Nanobody variants against a Flavobacteriales sorting domain protein

A binder at this site has to cover exposed valine, leucine and isoleucine side chains while accommodating the arginine, lysines and polar groups among them. Burying hydrocarbon is generally favorable, but burying a charge without a partner is costly. The site lies across the strands and loops of a secretion system C-terminal sorting domain-containing protein from Flavobacteriales, and the binder was a nanobody (VHH).

Target sequence: MKTKLLLILFFVSAFSFAQLSTDQKDEFTISPNPAKNKLNIKLSNEKDDLKIEVYDVLGKRVHKGVITKLESSINVSNWKSGVYLVRISNDKSTQTKRFIKQ

Starting nanobody: QVQLVETGGGLVQPGGSLRLSCTASGYTISSFATNWVRQAPGKGLEWLSGIEAGGGYTYYVDSVKGRFTISRDNAKNTLYLQMNSLQPDDTAVYFCAREEDAIVPSAFAYWGQGTQVTVSS

The predicted pose of the binder on its target:
Amino acid sequence: MKTKLLLILFFVSAFSFAQLSTDQKDEFTISPNPAKNKLNIKLSNEKDDLKIEVYDVLGKRVHKGVITKLESSINVSNWKSGVYLVRISNDKSTQTKRFIKQ
Amino acid sequence: QVQLVETGGGLVQPGGSLRLSCTASGYTISSFATNWVRQAPGKGLEWLSGIEAGGGYTYYVDSVKGRFTISRDNAKNTLYLQMNSLQPDDTAVYFCAREEDAIVPSAFAYWGQGTQVTVSS
């Protein structure tokens, strides 16, 4: 019974990791990164509107918006220096990248 | 059980140096991004430096670049922060912190207890 349960849990975990790895497509880029004054986002493809959320490393949301253009820019001059998590999503997919504010 | 323990803090005069250590247990330190963060008295958290999983690419906030060096010793499962040219404004509790997930960039979920650094005459 214990061995059977361990094998099941291990097997499910392995499947989950494999699926996650194969599903991720690069939907956007951030350049420059690090940056001082602007968070510049370029989408890989023209698509319907995408949600953008930016969080600090404690999980606090510091920005929320919608991206409707292939290239977008957010003024970050007044943000504290540090690492931010930039999350871009729609109904089908979510992708997160690190942004380093100098 | 995942734990991070900082050591190496203390009292130092302006211009002095300290090396902080962060020893990880319950996981392999090189499998996750790990960071140094400080909190000065009465202030919020300030990110200082980070090192990526695997290849060990490093980042610094501008105010410490050139004075502080992050490094990792995988054999000892330990992260370091070498701090040189210390000034009174560097007085703070220093924490190491690990991201929640190994693959997807994530918030810092595991923190050490912190180590006090005091720079004073």
């Amino acid at each position: 019974m214990k061995t059977k349960l361990l094998l099941i849990l291990f097997f499910v975990s392995a499947f989950s990791f494999a699926q996650l790895s194969t599903d991720q497509k690069d939907e956007f880029t951030i350049s420059p990164n690090p940056a001082k004054n602007k968070l510049n986002i370029k989408l890989s493809n023209e698509k319907d509107d995408l949600k953008i959320e930016v969080y600090d490393v404690l999980g606090k949301r510091v920005h929320k918006g919608v991206i409707t253009k292939l290239e977008s820019s957010i003024n970050v001059s007044n943000w504290k220096s540090g690492v931010y998590l930039v999350r871009i999503s729609n109904d089908k997919s979510t992708q997160t990248k690190r942004f380093i504010k100098q | 059980q995942v734990q991070l323990v900082e050591t190496g803090g203390g009292l130092v005069q302006p211009g002095g140096s300290l090396r902080l250590s962060c020893t990880a247990s319950g996981y392999t330190i090189s499998s996750f991004a790990t960071n140094w963060v400080r909190q000065a008295p009465g202030k919020g958290l300030e990110w200082l430096s980070g090192i990526e999983a695997g290849g060990g690419y490093t980042y610094y906030v501008d105010s410490v670049k050139g004075r502080f060096t992050i490094s990792r010793d995988n054999a000892k499962n330990t992260l370091y922060l070498q701090m040189n040219s210390l000034q009174p404004d560097d007085t703070a509790v220093y924490f190491c912190a690990r991201e929640e997930d190994a693959i997807v960039p994530s918030a810092f979920a595991y923190w050490g207890q912190g180590t006090q650094v005091t720079v004073s005459s």

All structures, and the effect of every change, were computed rather than measured. Numbering is sequential along each chain and follows no antibody scheme.

In the starting complex, framework residues Leu45 and Trp111 lay against target Leu58, and Trp47 covered target Gly82, Val83 and Ile100. Binder Tyr59 also met Ile100. Binder Tyr60 and Asp62 made backbone hydrogen bonds to target Gln102, and Asp62 paired with target Lys36. CDR3 contributed Glu99, Pro105 and Phe108. Each candidate was made from, and compared with, the best design at that point, called the parent.

Phe108Arg made the nanobody less likely to bind, by the model. The phenylalanine had rested against target Val57, with a hydrogen bond joining their backbones. The arginine variant could not be placed reliably, but a charged group is plausibly a poor neighbor for valine.

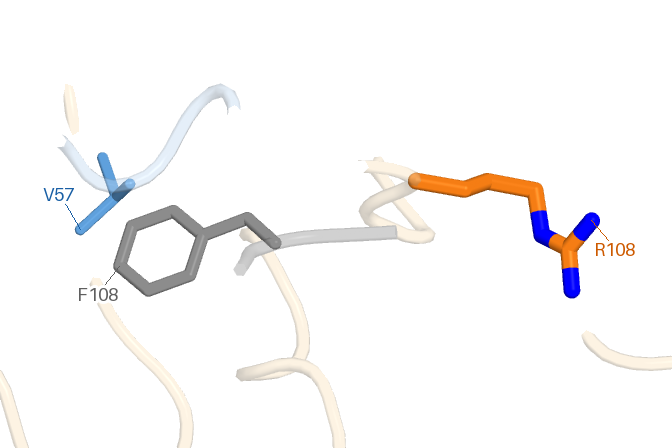
Phe108Arg is overlaid on the parent's pose beside target Val57, with the old side chain gray, the new one orange and the target blue. Only one of the repeated predictions is pictured each time, with dashes for its possible hydrogen bonds; the discussion ignores those that don't recur across predictions.

With Phe108Asn, predicted binding became much less likely. Again the model settled on no clear arrangement. Asparagine has the same backbone groups to offer target Val57, so the loss suggests that the nonpolar side chain mattered too.

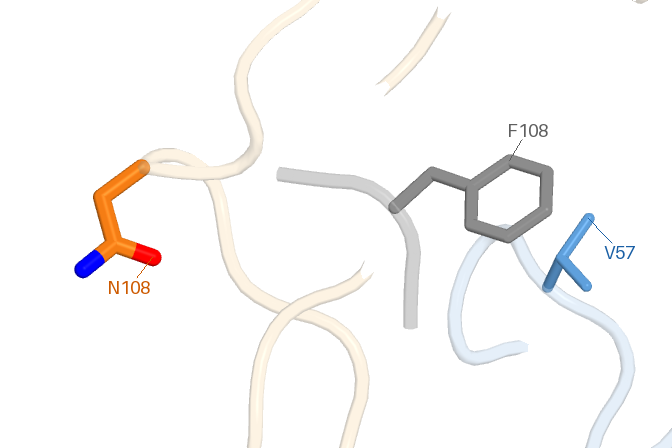
Phe108Asn is overlaid on the parent's pose next to target Val57.

Phe32Tyr, in CDR1, was much more likely to bind according to the model, and became the parent. Neither ring made a steady contact with the target, although the nanobody shifted on the site. The added hydroxyl may have acted through loop conformation, but the contacts do not explain the gain.

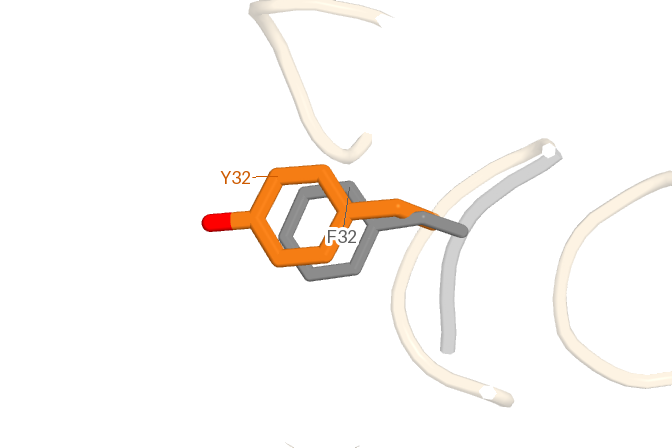
Phe32Tyr is shown with no target residue near enough to draw.

The model rated Tyr59Gln + Pro105Val much less likely to bind. In this parent, Tyr59 of CDR2 hydrogen-bonded to target Arg98 and lay against both it and Ile100, while Pro105 sat on target Thr96, Lys97 and Arg98. The candidate had no dependable placement. Losing either the aromatic surface or the proline's rigidity could have been responsible.

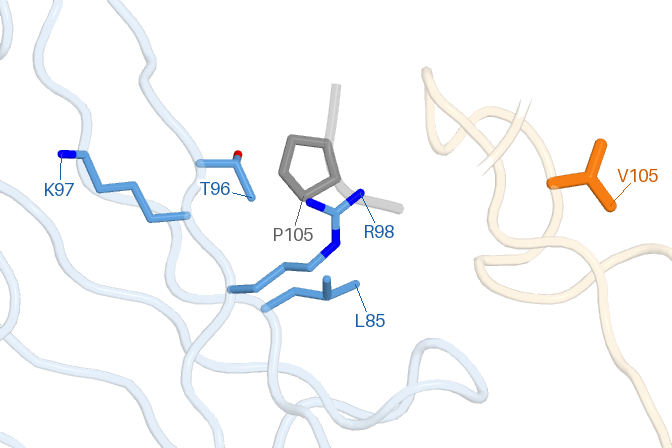
Pro105Val is overlaid on the parent's pose with target Leu85, Thr96, Lys97 and Arg98.

Glu99Trp also left the design far less likely to bind in the prediction. The glutamate had formed a salt bridge with target Arg98, and no convincing complex emerged with tryptophan. A bulky, neutral indole probably deprived that charge of a partner.

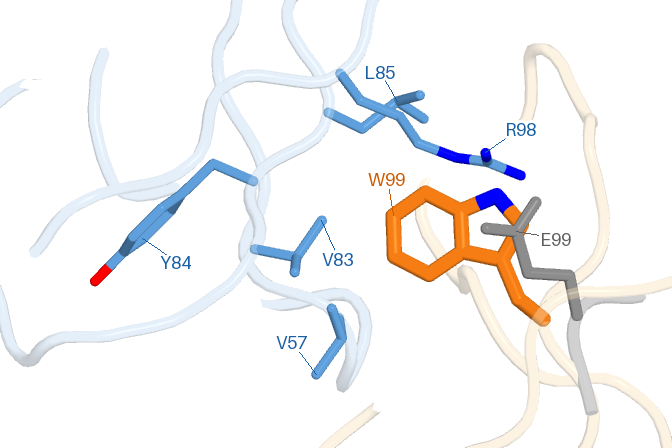
Glu99Trp is shown among target Val57, Val83, Tyr84, Leu85 and Arg98.

Ala107Pro + Phe108Leu was more likely to bind, by the model, and both CDR3 changes were carried forward with Tyr32. Ala107 had only grazed target Val57, Leu58, Gly59 and Leu85, whereas proline settled against Gly59 and Leu85 as the pose adjusted. Leu108 kept the packing and backbone hydrogen bond with target Val57. Proline may have stiffened the loop while fitting closely over the glycine, but the two changes cannot be credited separately.

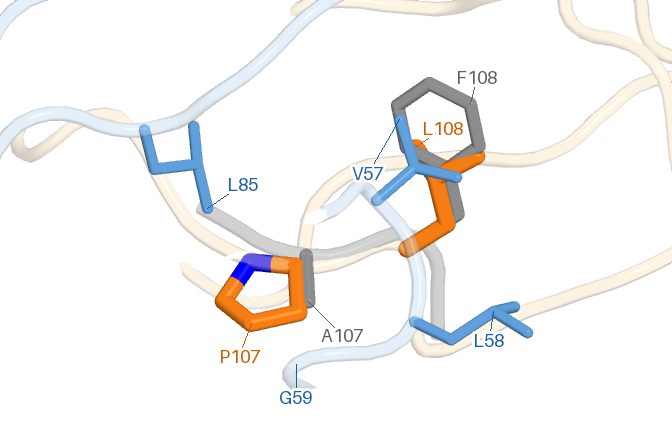
Ala107Pro + Phe108Leu is shown with target Val57, Leu58, Gly59 and Leu85.

Pro107Leu made modelled binding much less likely. Leucine met target Val57 instead of Gly59 and Leu85, and the nanobody moved, losing the backbone hydrogen bonds from its Leu45 to target Lys80 and from its Tyr60 and Asp62 to target Gln102. A larger residue here apparently disturbed the seating of the framework.

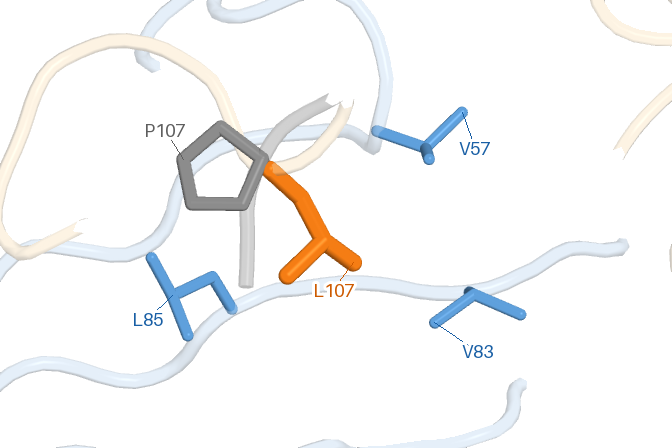
Pro107Leu is shown near target Val57, Val83 and Leu85, with the parent overlaid on the new pose.

For Ala33Gly + Ser106Arg, the model judged binding far less likely. Glycine gave up a faint contact between CDR1 and target Arg98, and arginine in CDR3 merely brushed target Leu85, as serine had. In the shifted complex, binder Tyr59 reached target Val83 and binder Asp62 bonded to target Ser81, but Trp47 left target Ile100, and Leu45 and Tyr60 lost their backbone bonds to the target. Either a looser CDR1 or added positive charge near a basic site could have contributed.

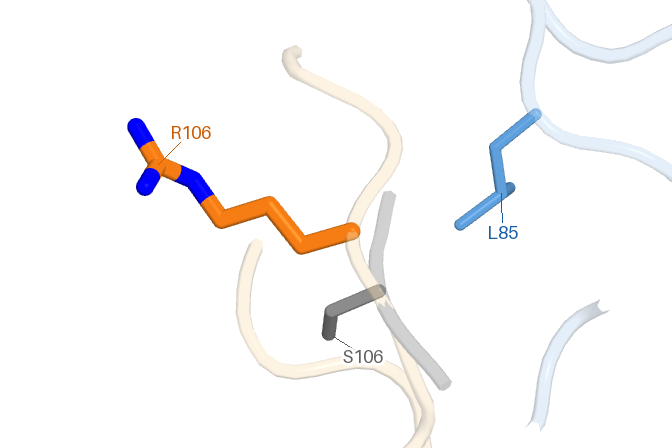
Ser106Arg is shown beside target Leu85.

Pro105Tyr + Ser106Met came out of the prediction much less likely to bind. Proline had lain on target Thr96 and Arg98, but the nanobody now docked differently, with tyrosine just skimming target Gly59 and methionine holding no steady contact. The larger side chains seem to have found nothing to replace the proline's fit.

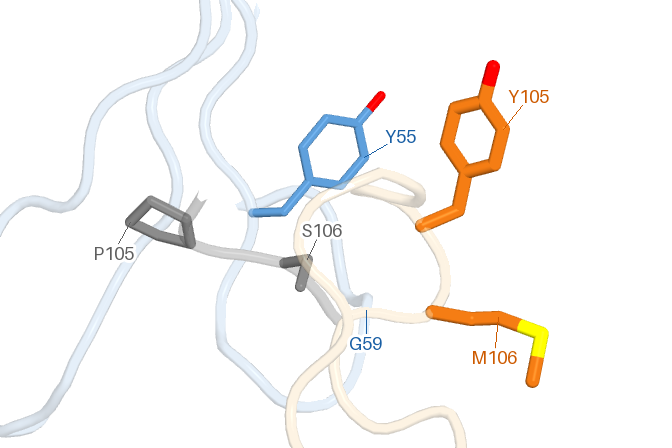
Pro105Tyr + Ser106Met is shown near target Tyr55 and Gly59, with the parent overlaid on the new pose.

Pro107Met was far less likely to bind, by the model. Packing against target Gly59 and Leu85 gave way to a glancing contact with Val57, and binder Leu45 and Asp62 lost their backbone bonds to the target. As with leucine, hydrophobicity alone appeared insufficient at this position.

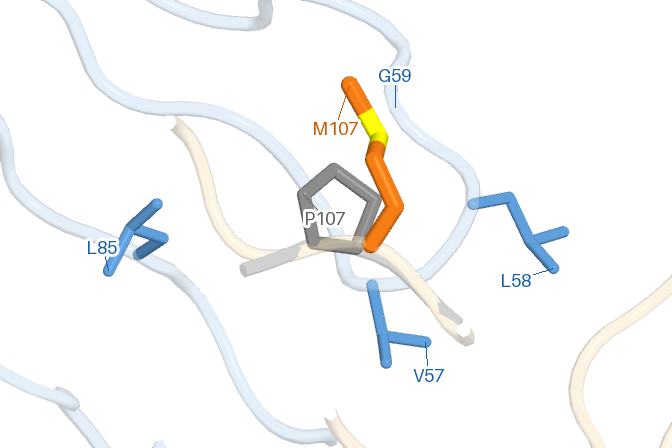
Pro107Met is shown with target Val57, Leu58, Gly59 and Leu85.

Pro105Thr made binding much less likely in the model. Threonine had no steady contact where proline had covered target Thr96 and Arg98. The nanobody slid, so that its Val37 replaced Leu45 against target Leu58 and its Trp47 came off target Ile100. New contacts with target Val83 and Ser81 did not compensate. This change isolated the proline, whose ring probably both shapes CDR3 and supplies a packing surface.

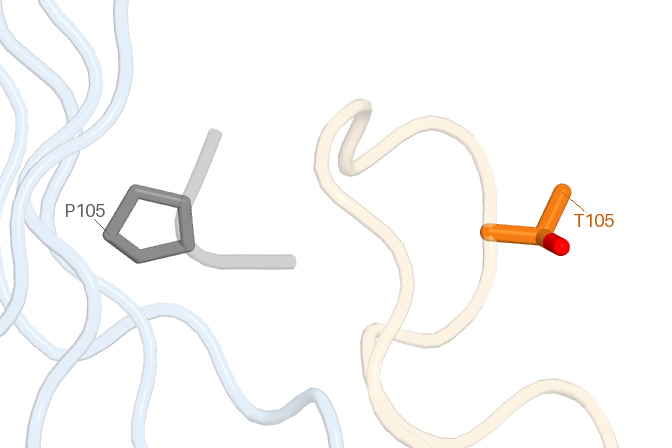
Pro105Thr is shown with the parent overlaid on the new pose and no target residue in drawing range.

Glu52Gln + Leu108Arg was predicted to be much less likely to bind, and its placement was uncertain. In the parent, Glu52 of CDR2 formed a salt bridge with target Arg98. Glutamine removed the negative charge, while arginine replaced the nonpolar partner of target Val57. Arginine at 108 had already been unfavorable alone, so the cost of changing Glu52 remains unknown.

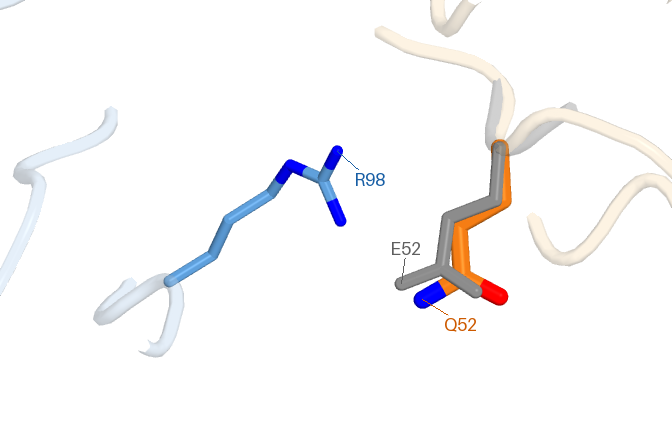
Glu52Gln is overlaid on the parent's pose beside target Arg98.

With Ala33Trp + Pro105Phe, the model again found binding far less likely. Tryptophan reached target Val57, Val83 and Arg98, and phenylalanine retained the contacts with target Thr96 and Arg98. However, the binder shifted, losing the backbone bonds of Leu45 and Tyr60 and the contact of Trp47 with target Ile100. The extra local packing seems to have come at the framework's expense.

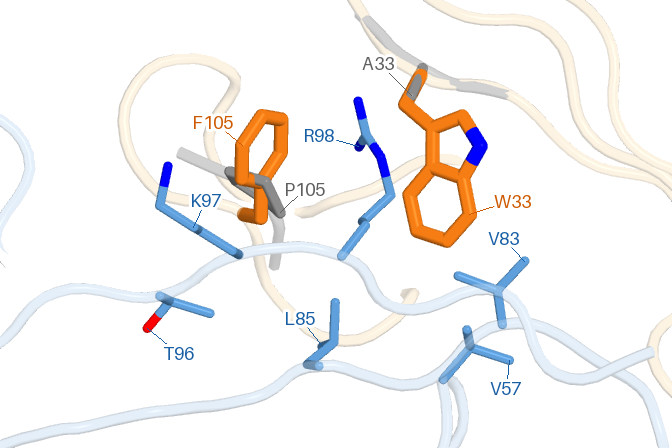
Ala33Trp + Pro105Phe is shown near target Val57, Val83, Thr96 and Arg98, with the parent overlaid on the new pose.

Ser106Asn + Leu108Arg was much less likely to bind by the model's estimate, and gave no trustworthy pose. Serine had scarcely touched target Leu85, whereas leucine had packed against target Val57. Arginine is the more obvious suspect, although asparagine was never tested alone at 106.

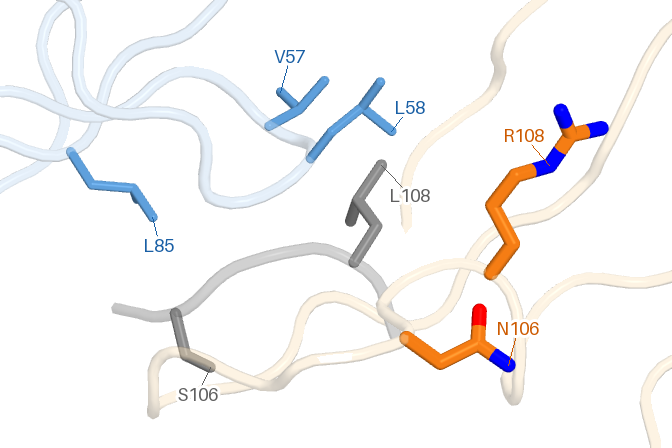
Ser106Asn + Leu108Arg is overlaid on the parent's pose with target Val57, Leu58 and Leu85.

Ser106Tyr + Pro107Tyr made predicted binding far less likely. Tyr106 found no steady partner, and Tyr107 lay against target Val57 and Leu85 without the proline's contact with Gly59. Binder Leu45 and Tyr60 lost their backbone bonds and Trp47 left target Ile100, consistent with bulk at 107 displacing the nanobody.

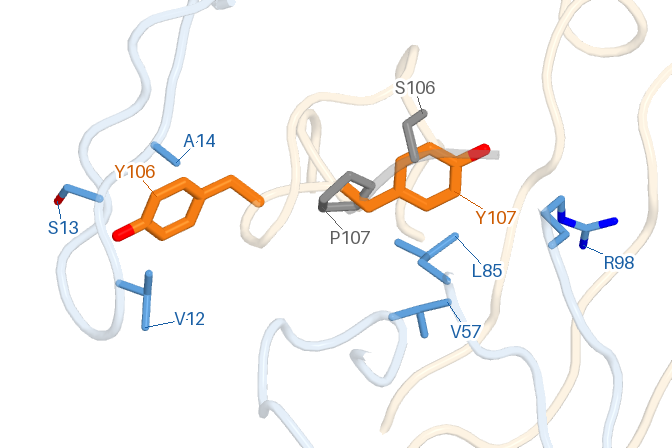
Ser106Tyr + Pro107Tyr is shown with target residues including Val57, Leu85 and Arg98, and the parent overlaid on the new pose.

The Leu108Tyr candidate was much less likely to bind, by the model, and could not be positioned with confidence. Phenylalanine had fitted against target Val57 in earlier parents, so ring size alone is an incomplete explanation. The hydroxyl may have been unwelcome, or the loop containing Pro107 may have left less room.

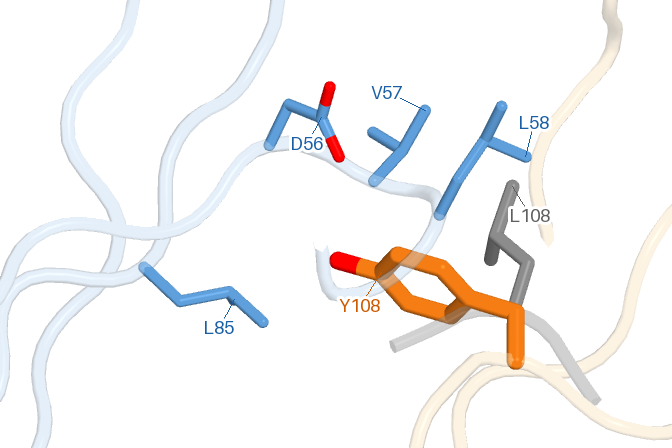
Leu108Tyr is overlaid on the parent's pose with target Asp56, Val57, Leu58 and Leu85.

Tyr59Ile left the nanobody less likely to bind in the model. Isoleucine kept the contact with target Ile100 and added Gly82. As the pose moved, binder Tyr57 reached target Pro34 and Ile100, and binder Val37 met target Leu58. However, Trp47 lost target Val83 and Ile100, and Leu45 its bond to target Lys80, which presumably outweighed the gains.

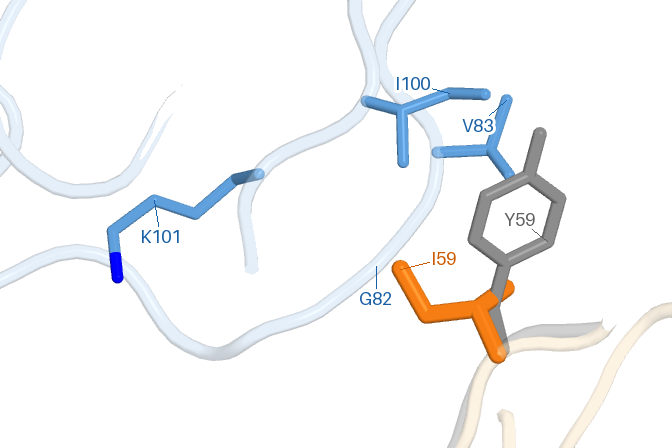
Tyr59Ile is shown near target Gly82, Val83, Ile100 and Lys101, with the parent overlaid on the new pose.

Val104Ala was about as likely to bind as the parent, by the model, and was not kept. This CDR3 valine had only brushed target Thr96, and alanine made no steady contact, so there was apparently little to lose.

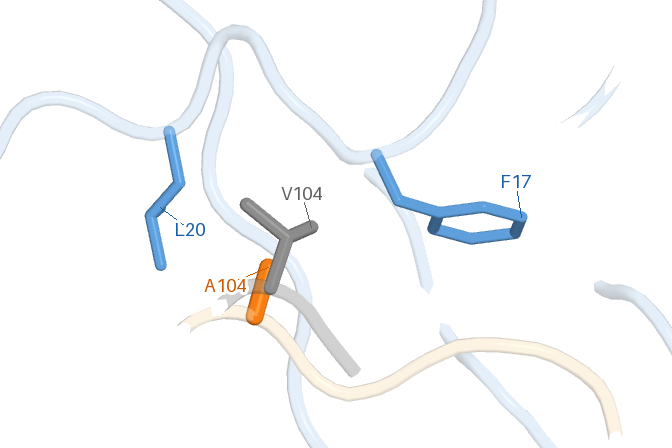
Val104Ala is shown near target Phe17 and Leu20, with the parent overlaid on the new pose.

The best design overall carried Phe32Tyr + Ala107Pro + Phe108Leu. The model was confident of its interface and rated it much more likely to bind than the start.

Final nanobody: QVQLVETGGGLVQPGGSLRLSCTASGYTISSYATNWVRQAPGKGLEWLSGIEAGGGYTYYVDSVKGRFTISRDNAKNTLYLQMNSLQPDDTAVYFCAREEDAIVPSPLAYWGQGTQVTVSS

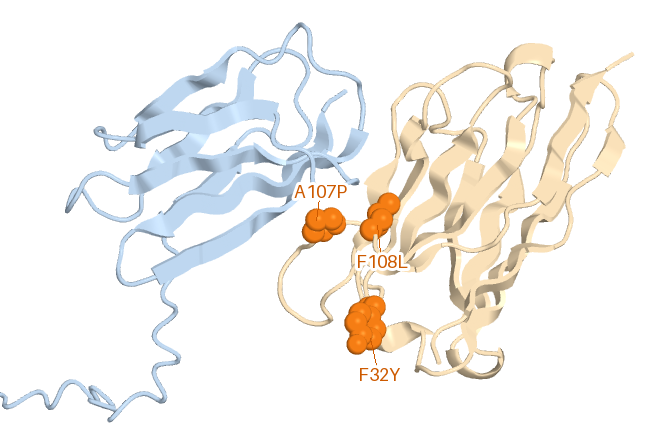
The whole final complex is shown with the target pale blue, the binder pale orange and the side chains changed from the start as orange spheres.

For this target, the predictions favor a compact CDR3 surface: proline at 105 against target Thr96 and Arg98, proline at 107 against target Gly59 and Leu85, and a nonpolar residue such as leucine at 108, with its backbone bonded to target Val57. They favor acidic partners for target Arg98, with clearer evidence for Glu99 than for Glu52. Tyrosine is preferred at 59, beside target Ile100, and at 32, despite its lack of steady contact.

The favored designs also keep the framework seated, with Leu45 and Trp111 on target Leu58, Trp47 across target Gly82, Val83 and Ile100, and backbone hydrogen bonds to target Lys80 and Gln102. The predictions argue against polar or charged groups at 108, large side chains at 107, replacing Pro105, and new contacts gained by pulling the framework out of place.